Scientist: The target is a type I restriction enzyme R protein N-terminal domain-containing protein from Bacteroidota.

Target sequence: MNLPDFEFKIKKENEKYQIFDRIRRTFVALTPEEWVRQNVVNHLIENLAYPANSIANEVSITYNKLKKRCDSIVYDDDFAPIVIAEYKAESVEITQTVFDQASVYNQKLNVPYLLISNGLVHLFCYVDRDNKKLLFFEQIPDYQSLITHRKSIS

Starting minibinder: MTAEEILEALMEKYGGNPYDPDYDPHRRRAELAELALQLSDAEERREVHRAYKRVIREIDERLAREAQ

A model of the two together, with the target as the first chain:
Amino acid sequence: MNLPDFEFKIKKENEKYQIFDRIRRTFVALTPEEWVRQNVVNHLIENLAYPANSIANEVSITYNKLKKRCDSIVYDDDFAPIVIAEYKAESVEITQTVFDQASVYNQKLNVPYLLISNGLVHLFCYVDRDNKKLLFFEQIPDYQSLITHRKSIS
Amino acid sequence: MTAEEILEALMEKYGGNPYDPDYDPHRRRAELAELALQLSDAEERREVHRAYKRVIREIDERLAREAQ
């Protein structure tokens, strides 16, 4: 994991580990991908000042009659979705396929930013629909910088 | 549950009825997060946001009661 260490509530139930998700307010299965989500989400909140109540995990959407689940959504201060996040286990390389999946969500939701992370590499970009390109940030921005950037583009 | 409490809960546009014995605030929170993705109207989003915060408060209150 390429992030600061955090303390989590972890328990073992029926020989399986669970981790407490502070966003969903419940214990969930601790998988390699879930480990990445919990660390990235906690980094957003603790180090980048994202409000916890502006983040949702495992959000279902319907797109072209298909149901899909977004790994995380970040909302702005008007509860408009602004970031779609996708997480992979540390062993998974970040590839074009992951970006293609996020593009499907964006076609219907008009969400301006994408975050893709496997815990070692964290990619954050603005989706520039007018020029049909992705504009990558050097690092994940803090929440205030993100909101300021969003308003400067509108 | 009093009639006043029932009316207040039913007047909550997006939060659901917490006095329904089948009410699941975790499901309701997830539904509200999903609904916000589909809304384009700013006033509706603000109302969903208020309900989302209220549902989170209900979850936190239940967790506190369970810890006693």

Colleague: All structures and outcomes here are computed predictions, not measurements.

Scientist: Binder Arg29 touches target Arg24, Leu37 fills a hydrophobic target patch around Ile61 and Tyr75, and Val48 meets target Phe79. Tighter or looser binding after Arg29 to Lys, Leu37 to Ala and Val48 to Ala?

Colleague: Much looser, in the prediction, with no reliable placement. The alanines probably bury too little hydrophobic surface.

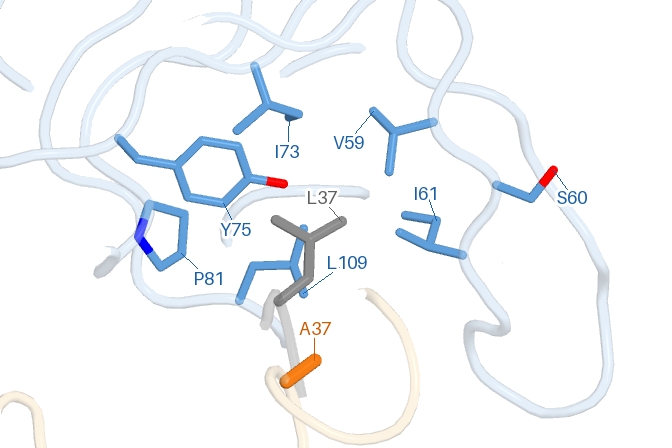
Leu37 to Ala, overlaid on the template, with the old side chain gray, the new orange, and target residues including Ile61 and Tyr75 blue. The close-ups each come from a single predicted structure, whose polar contacts are dashed; only those that persist from model to model count as bonds in the text.

Scientist: Binder Ala33 touches target Val59 and hydrogen-bonds through its backbone to target Tyr75; Glu34 meets target Ser60. True or false: Arg29 to Gly, Ala33 to Gly and Glu34 to Arg weaken binding.

Colleague: True, predicted binding falls sharply. Two glycines may destabilize the binder's second helix.

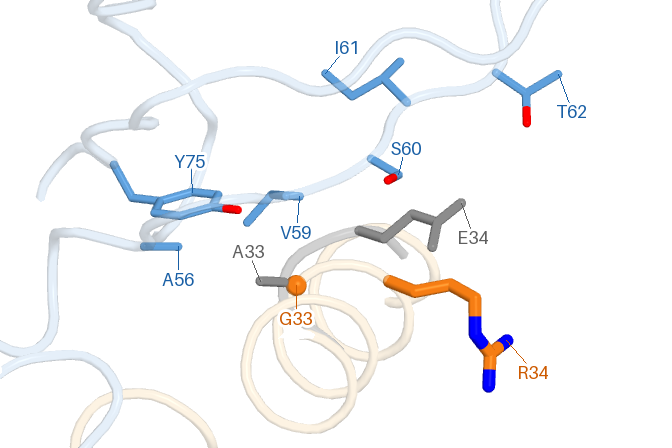
Glu34 to Arg and Ala33 to Gly near target Ser60 and Tyr75.

Scientist: Binder Ile59 and Asp60 both touch target Arg25, Asp60 forming a salt bridge. Rate Ile59 to Tyr with Asp60 to Gln as positive, negative or null for affinity.

Colleague: Strongly negative, as modelled. Neutral glutamine cannot keep the charge pairing, which may contribute.

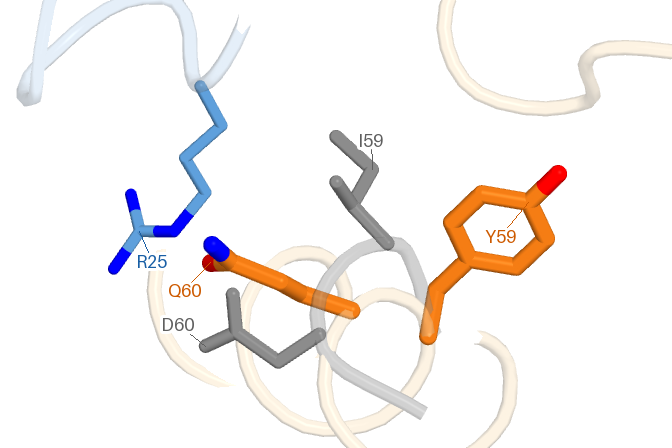
Asp60 to Gln and Ile59 to Tyr, overlaid beside target Arg25.

Scientist: Binder Ala36 and Tyr52 lie against target Phe79, Ala36 also against target Tyr75. Tighter or looser after Arg29 to Ser, Ala36 to Arg and Tyr52 to Asp?

Colleague: Far looser is the prediction. Charges probably suit that aromatic surface poorly.

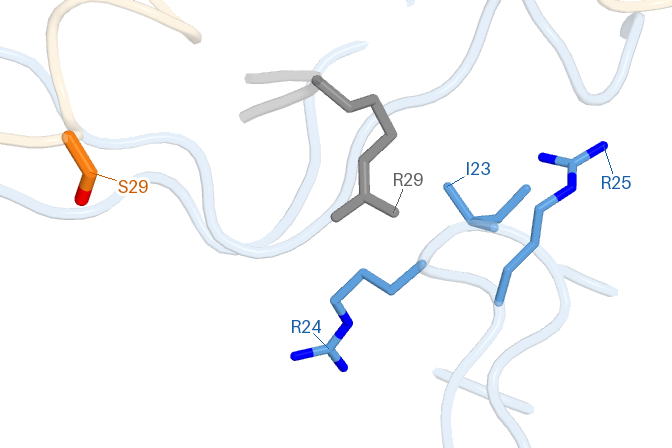
Arg29 to Ser, overlaid near target Arg24.

Scientist: Binder Leu63 only grazes target Arg25. True or false: Glu34 to Ile, Val48 to Thr and Leu63 to Phe weaken binding.

Colleague: True, the variant is predicted to bind much less well. Threonine puts a hydroxyl near target Phe79, one possible cost.

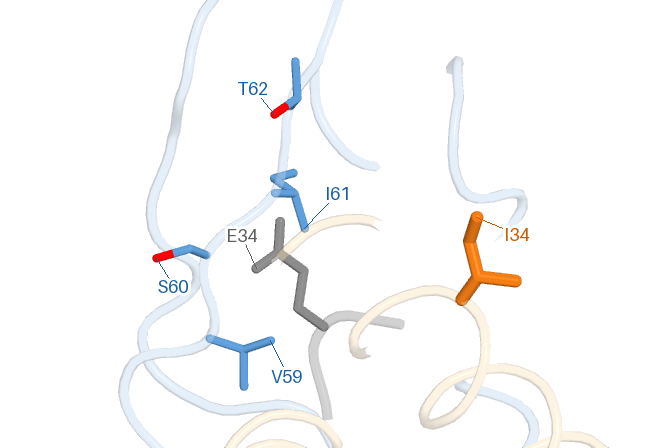
Glu34 to Ile, overlaid near target Ser60.

Scientist: How do you rate Glu34 to Met, by target Ser60, with Ala36 to Val, by target Tyr75 and Phe79?

Colleague: Very negative for predicted affinity. Branched valine may crowd the rings, or the glutamate may be missed.

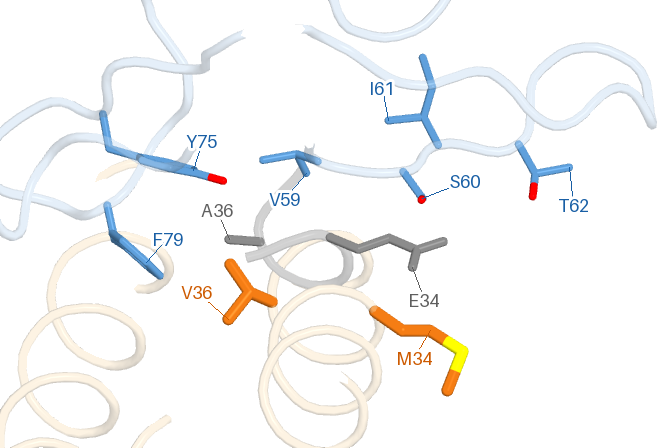
Glu34 to Met and Ala36 to Val, overlaid near target Ser60 and Phe79.

Scientist: Binder Arg45 rests on target Ala80. Tighter or looser after Ala36 to Ser, Leu37 to Tyr and Arg45 to Tyr?

Colleague: Much looser, as computed, so the starting design remains the template. Tyrosine may be too bulky for the patch leucine occupies.

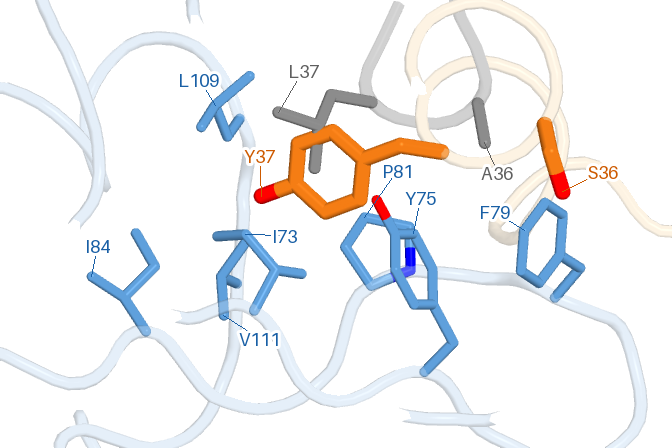
Leu37 to Tyr and Ala36 to Ser, overlaid near target Tyr75 and Pro81.

Scientist: Binder Leu37 contacts target Val59, Ile61, Ile73, Tyr75 and Pro81, and binder His49 contacts target Phe79. True or false: Leu37 to Val with His49 to Phe weakens binding.

Colleague: False; it is predicted to bind far better, and becomes the template. Val37 keeps target Ile61, Tyr75 and Pro81. Phe49 stays against target Phe79, which binder Arg45 now reaches too, while binder Ala36 loses target Tyr75. A less polar ring may suit Phe79, and valine may let the helices settle differently, but neither mutation is tested alone.

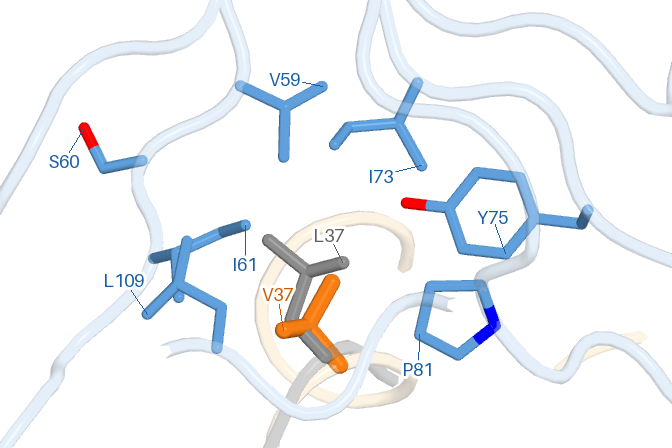
Leu37 to Val among target Ile61, Tyr75 and Pro81.

Scientist: Binder Glu34 now hydrogen-bonds to the backbone of target Ser60, and Arg29 still touches target Arg24. Rate Arg29 to Tyr, Glu34 to Asn and Phe49 to Ile.

Colleague: Strongly negative, by prediction. Asparagine may be too short for that bond, and isoleucine gives up the ring pairing.

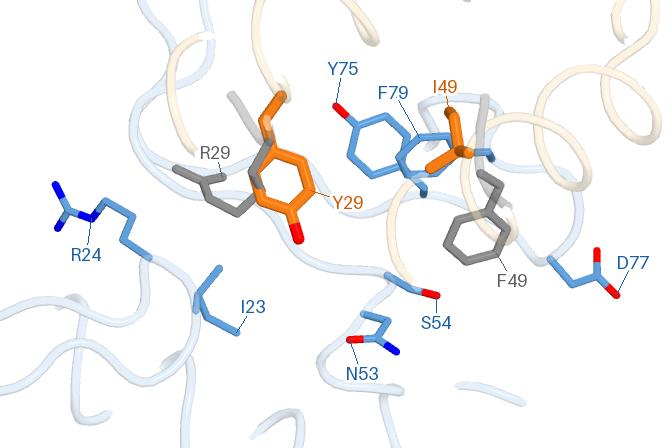
Phe49 to Ile and Arg29 to Tyr, overlaid near target Phe79 and Arg24.

Scientist: Binder His26 hydrogen-bonds to the backbone of target Arg24 and leans on target Arg25. Tighter or looser after His26 to Gln and Phe49 to Val?

Colleague: Expected to be far looser. Both mutations remove rings that probably supply broad contact surfaces.

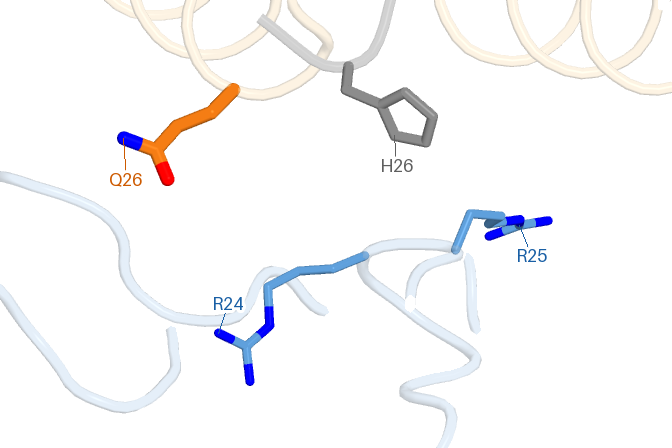
His26 to Gln, overlaid beside target Arg24 and Arg25.

Scientist: Binder Ala33 still bonds to target Tyr75, and Asp60 to target Arg25. True or false: His26 to Tyr, Ala33 to Phe and Asp60 to Trp weaken binding.

Colleague: True, by a wide predicted margin. Three larger side chains may crowd the interface, and tryptophan cannot form the salt bridge.

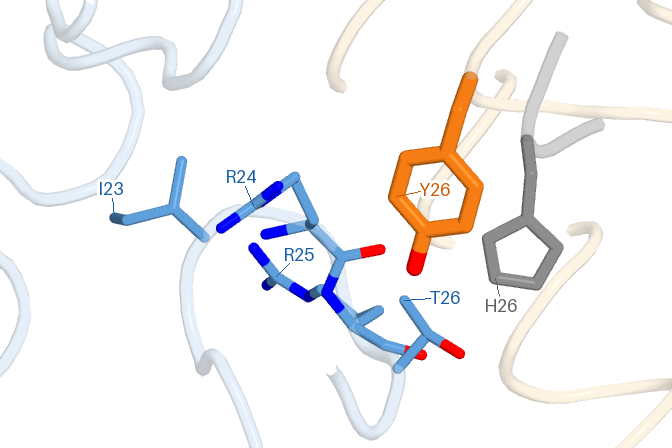
His26 to Tyr, overlaid beside target Arg24 and Arg25.

Scientist: Binder Arg27 has no lasting target contact, while Arg29 meets target Arg24. Rate Arg27 to Ile with Arg29 to Met.

Colleague: Heavily negative in the prediction. No dependable arrangement emerges, and the contacts don't explain why.

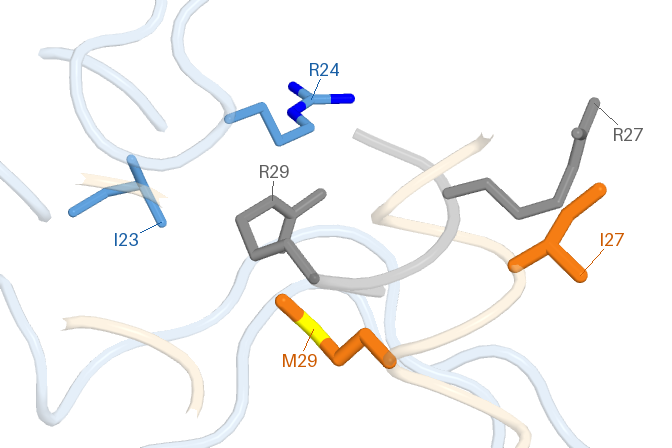
Arg29 to Met and Arg27 to Ile, overlaid with target Ile23 and Arg24.

Scientist: Binder Phe49 meets target Phe79, while Asp60 and Leu63 both engage target Arg25. Tighter or looser after Phe49 to Met, Asp60 to Gln and Leu63 to Val?

Colleague: Much looser, as modelled. Losing a ring and a charge plausibly weakens both sites.

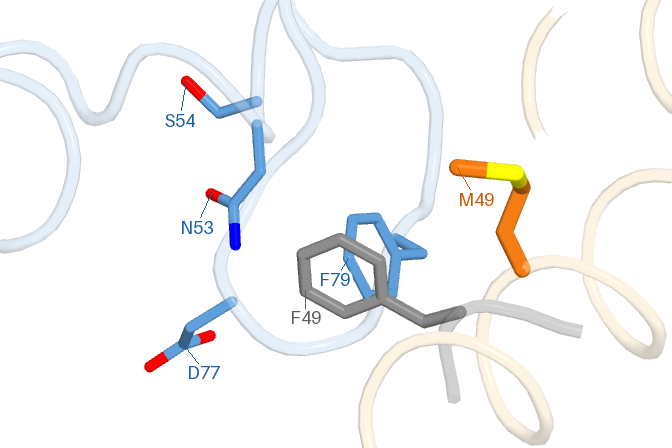
Phe49 to Met near target Phe79.

Scientist: Binder Arg29 touches target Arg24; binder Glu31 and Ala67 make no consistent target contact. True or false: Arg29 to Met, Glu31 to Met and Ala67 to Glu weaken binding.

Colleague: False; predicted binding improves greatly, and this becomes the template. Met29 keeps target Arg24, Met31 finds no regular partner, and Glu67 forms a salt bridge with target Lys9. Binder His26 moves its hydrogen bond to the backbone of target Arg25, and binder Ile56 picks up target Arg25 and Asn53.

The new charge pair and less repulsion near Arg24 may both help. Yet Met29 also appears in the losing variant with Ile27, so either that mutation is harmful or the companions here make the difference.

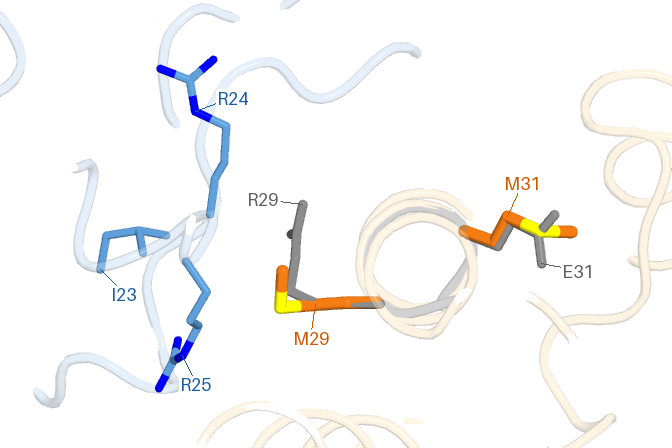
Arg29 to Met and Glu31 to Met, with target Arg24 and Arg25.

Scientist: Binder His26 and Leu63 contact target Arg25, and Glu34 now touches target Ser60 and Ile61. Rate His26 to Lys, Glu34 to Thr and Leu63 to Arg.

Colleague: Sharply negative for expected affinity. Arg25 probably repels the two added positive charges.

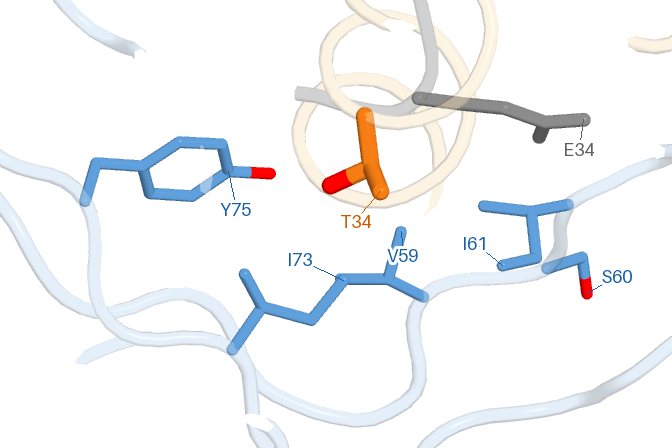
Glu34 to Thr, overlaid near target Ser60 and Ile61.

Scientist: Tighter or looser after Ala33 to Lys, Phe49 to Trp and Ile59 to Ala, where the binder meets target Tyr75, Phe79 and Arg25 respectively?

Colleague: Far looser, by prediction. Lysine and tryptophan may not fit, while alanine likely covers less of Arg25.

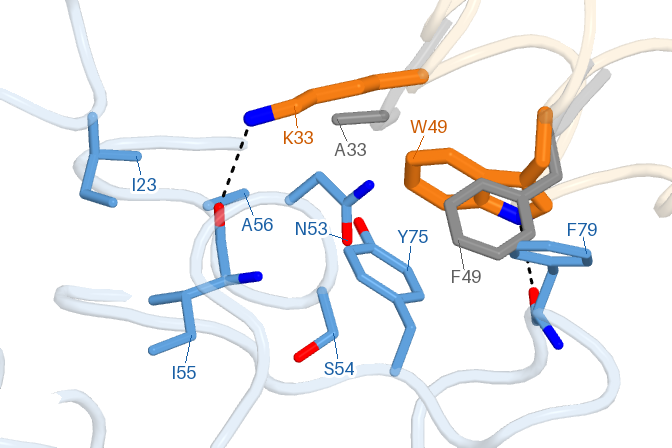
Phe49 to Trp and Ala33 to Lys near target Phe79 and Tyr75.

Scientist: True or false: Met29 to Trp, Glu34 to Met and Phe49 to Tyr, facing target Arg24, Ser60 and Phe79 respectively, weaken binding.

Colleague: True, computed binding is much poorer. Tyrosine keeps a ring, but without a trustworthy placement its hydroxyl is only one suspect alongside the other two mutations.

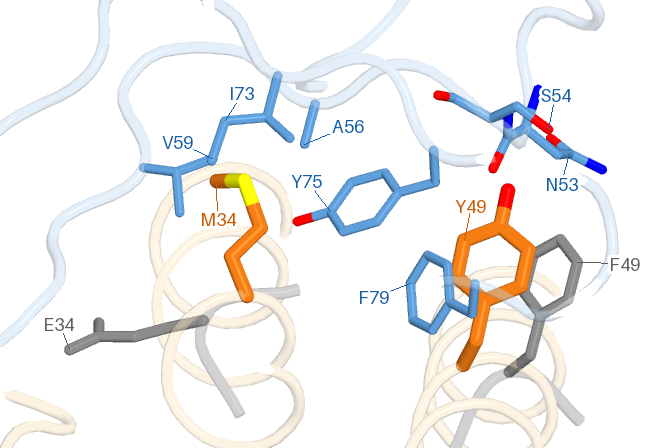
Glu34 to Met and Phe49 to Tyr, overlaid near target Val59 and Phe79.

Scientist: Which design comes out best?

Colleague: The one carrying Leu37 to Val, His49 to Phe, Arg29 to Met, Glu31 to Met and Ala67 to Glu, predicted to bind far better than the start.

Final sequence: MTAEEILEALMEKYGGNPYDPDYDPHRRMAMLAELAVQLSDAEERREVFRAYKRVIREIDERLAREEQ

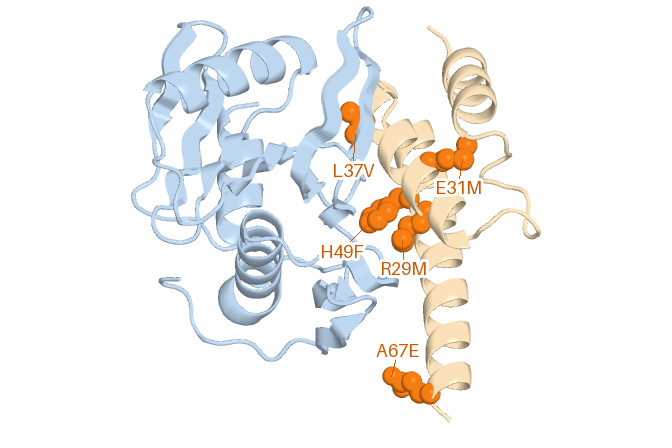
The final complex, with the target pale blue, the binder pale orange and mutated side chains as orange spheres.

Scientist: What does this target want from a binder?

Colleague: The predictions favor a closely fitted hydrophobic center on the binder's second and third helices. Binder Phe49 surrounds target Phe79 together with Ala36, Arg45, Val48 and Tyr52. Compact Val37 covers target Ile61, Tyr75 and Pro81, while small Ala33 offers its backbone to that tyrosine.

Around this center, they favor acids facing target bases: binder Asp60 with target Arg25, and binder Glu67 with target Lys9. Binder Arg46 makes the reverse pairing with target Asp78. Binder His26, Ile56, Ile59 and Leu63 enclose target Arg25, neutral Met29 lies along target Arg24, and Glu34 stays beside target Ser60.

They disfavor variants with bulk at binder positions 33 and 36, alanine or tyrosine at 37, replacements for Phe49 or Asp60, glycines in the second helix, or positive charges near target Arg25. Every variant combines mutations, so each single-position preference remains an inference.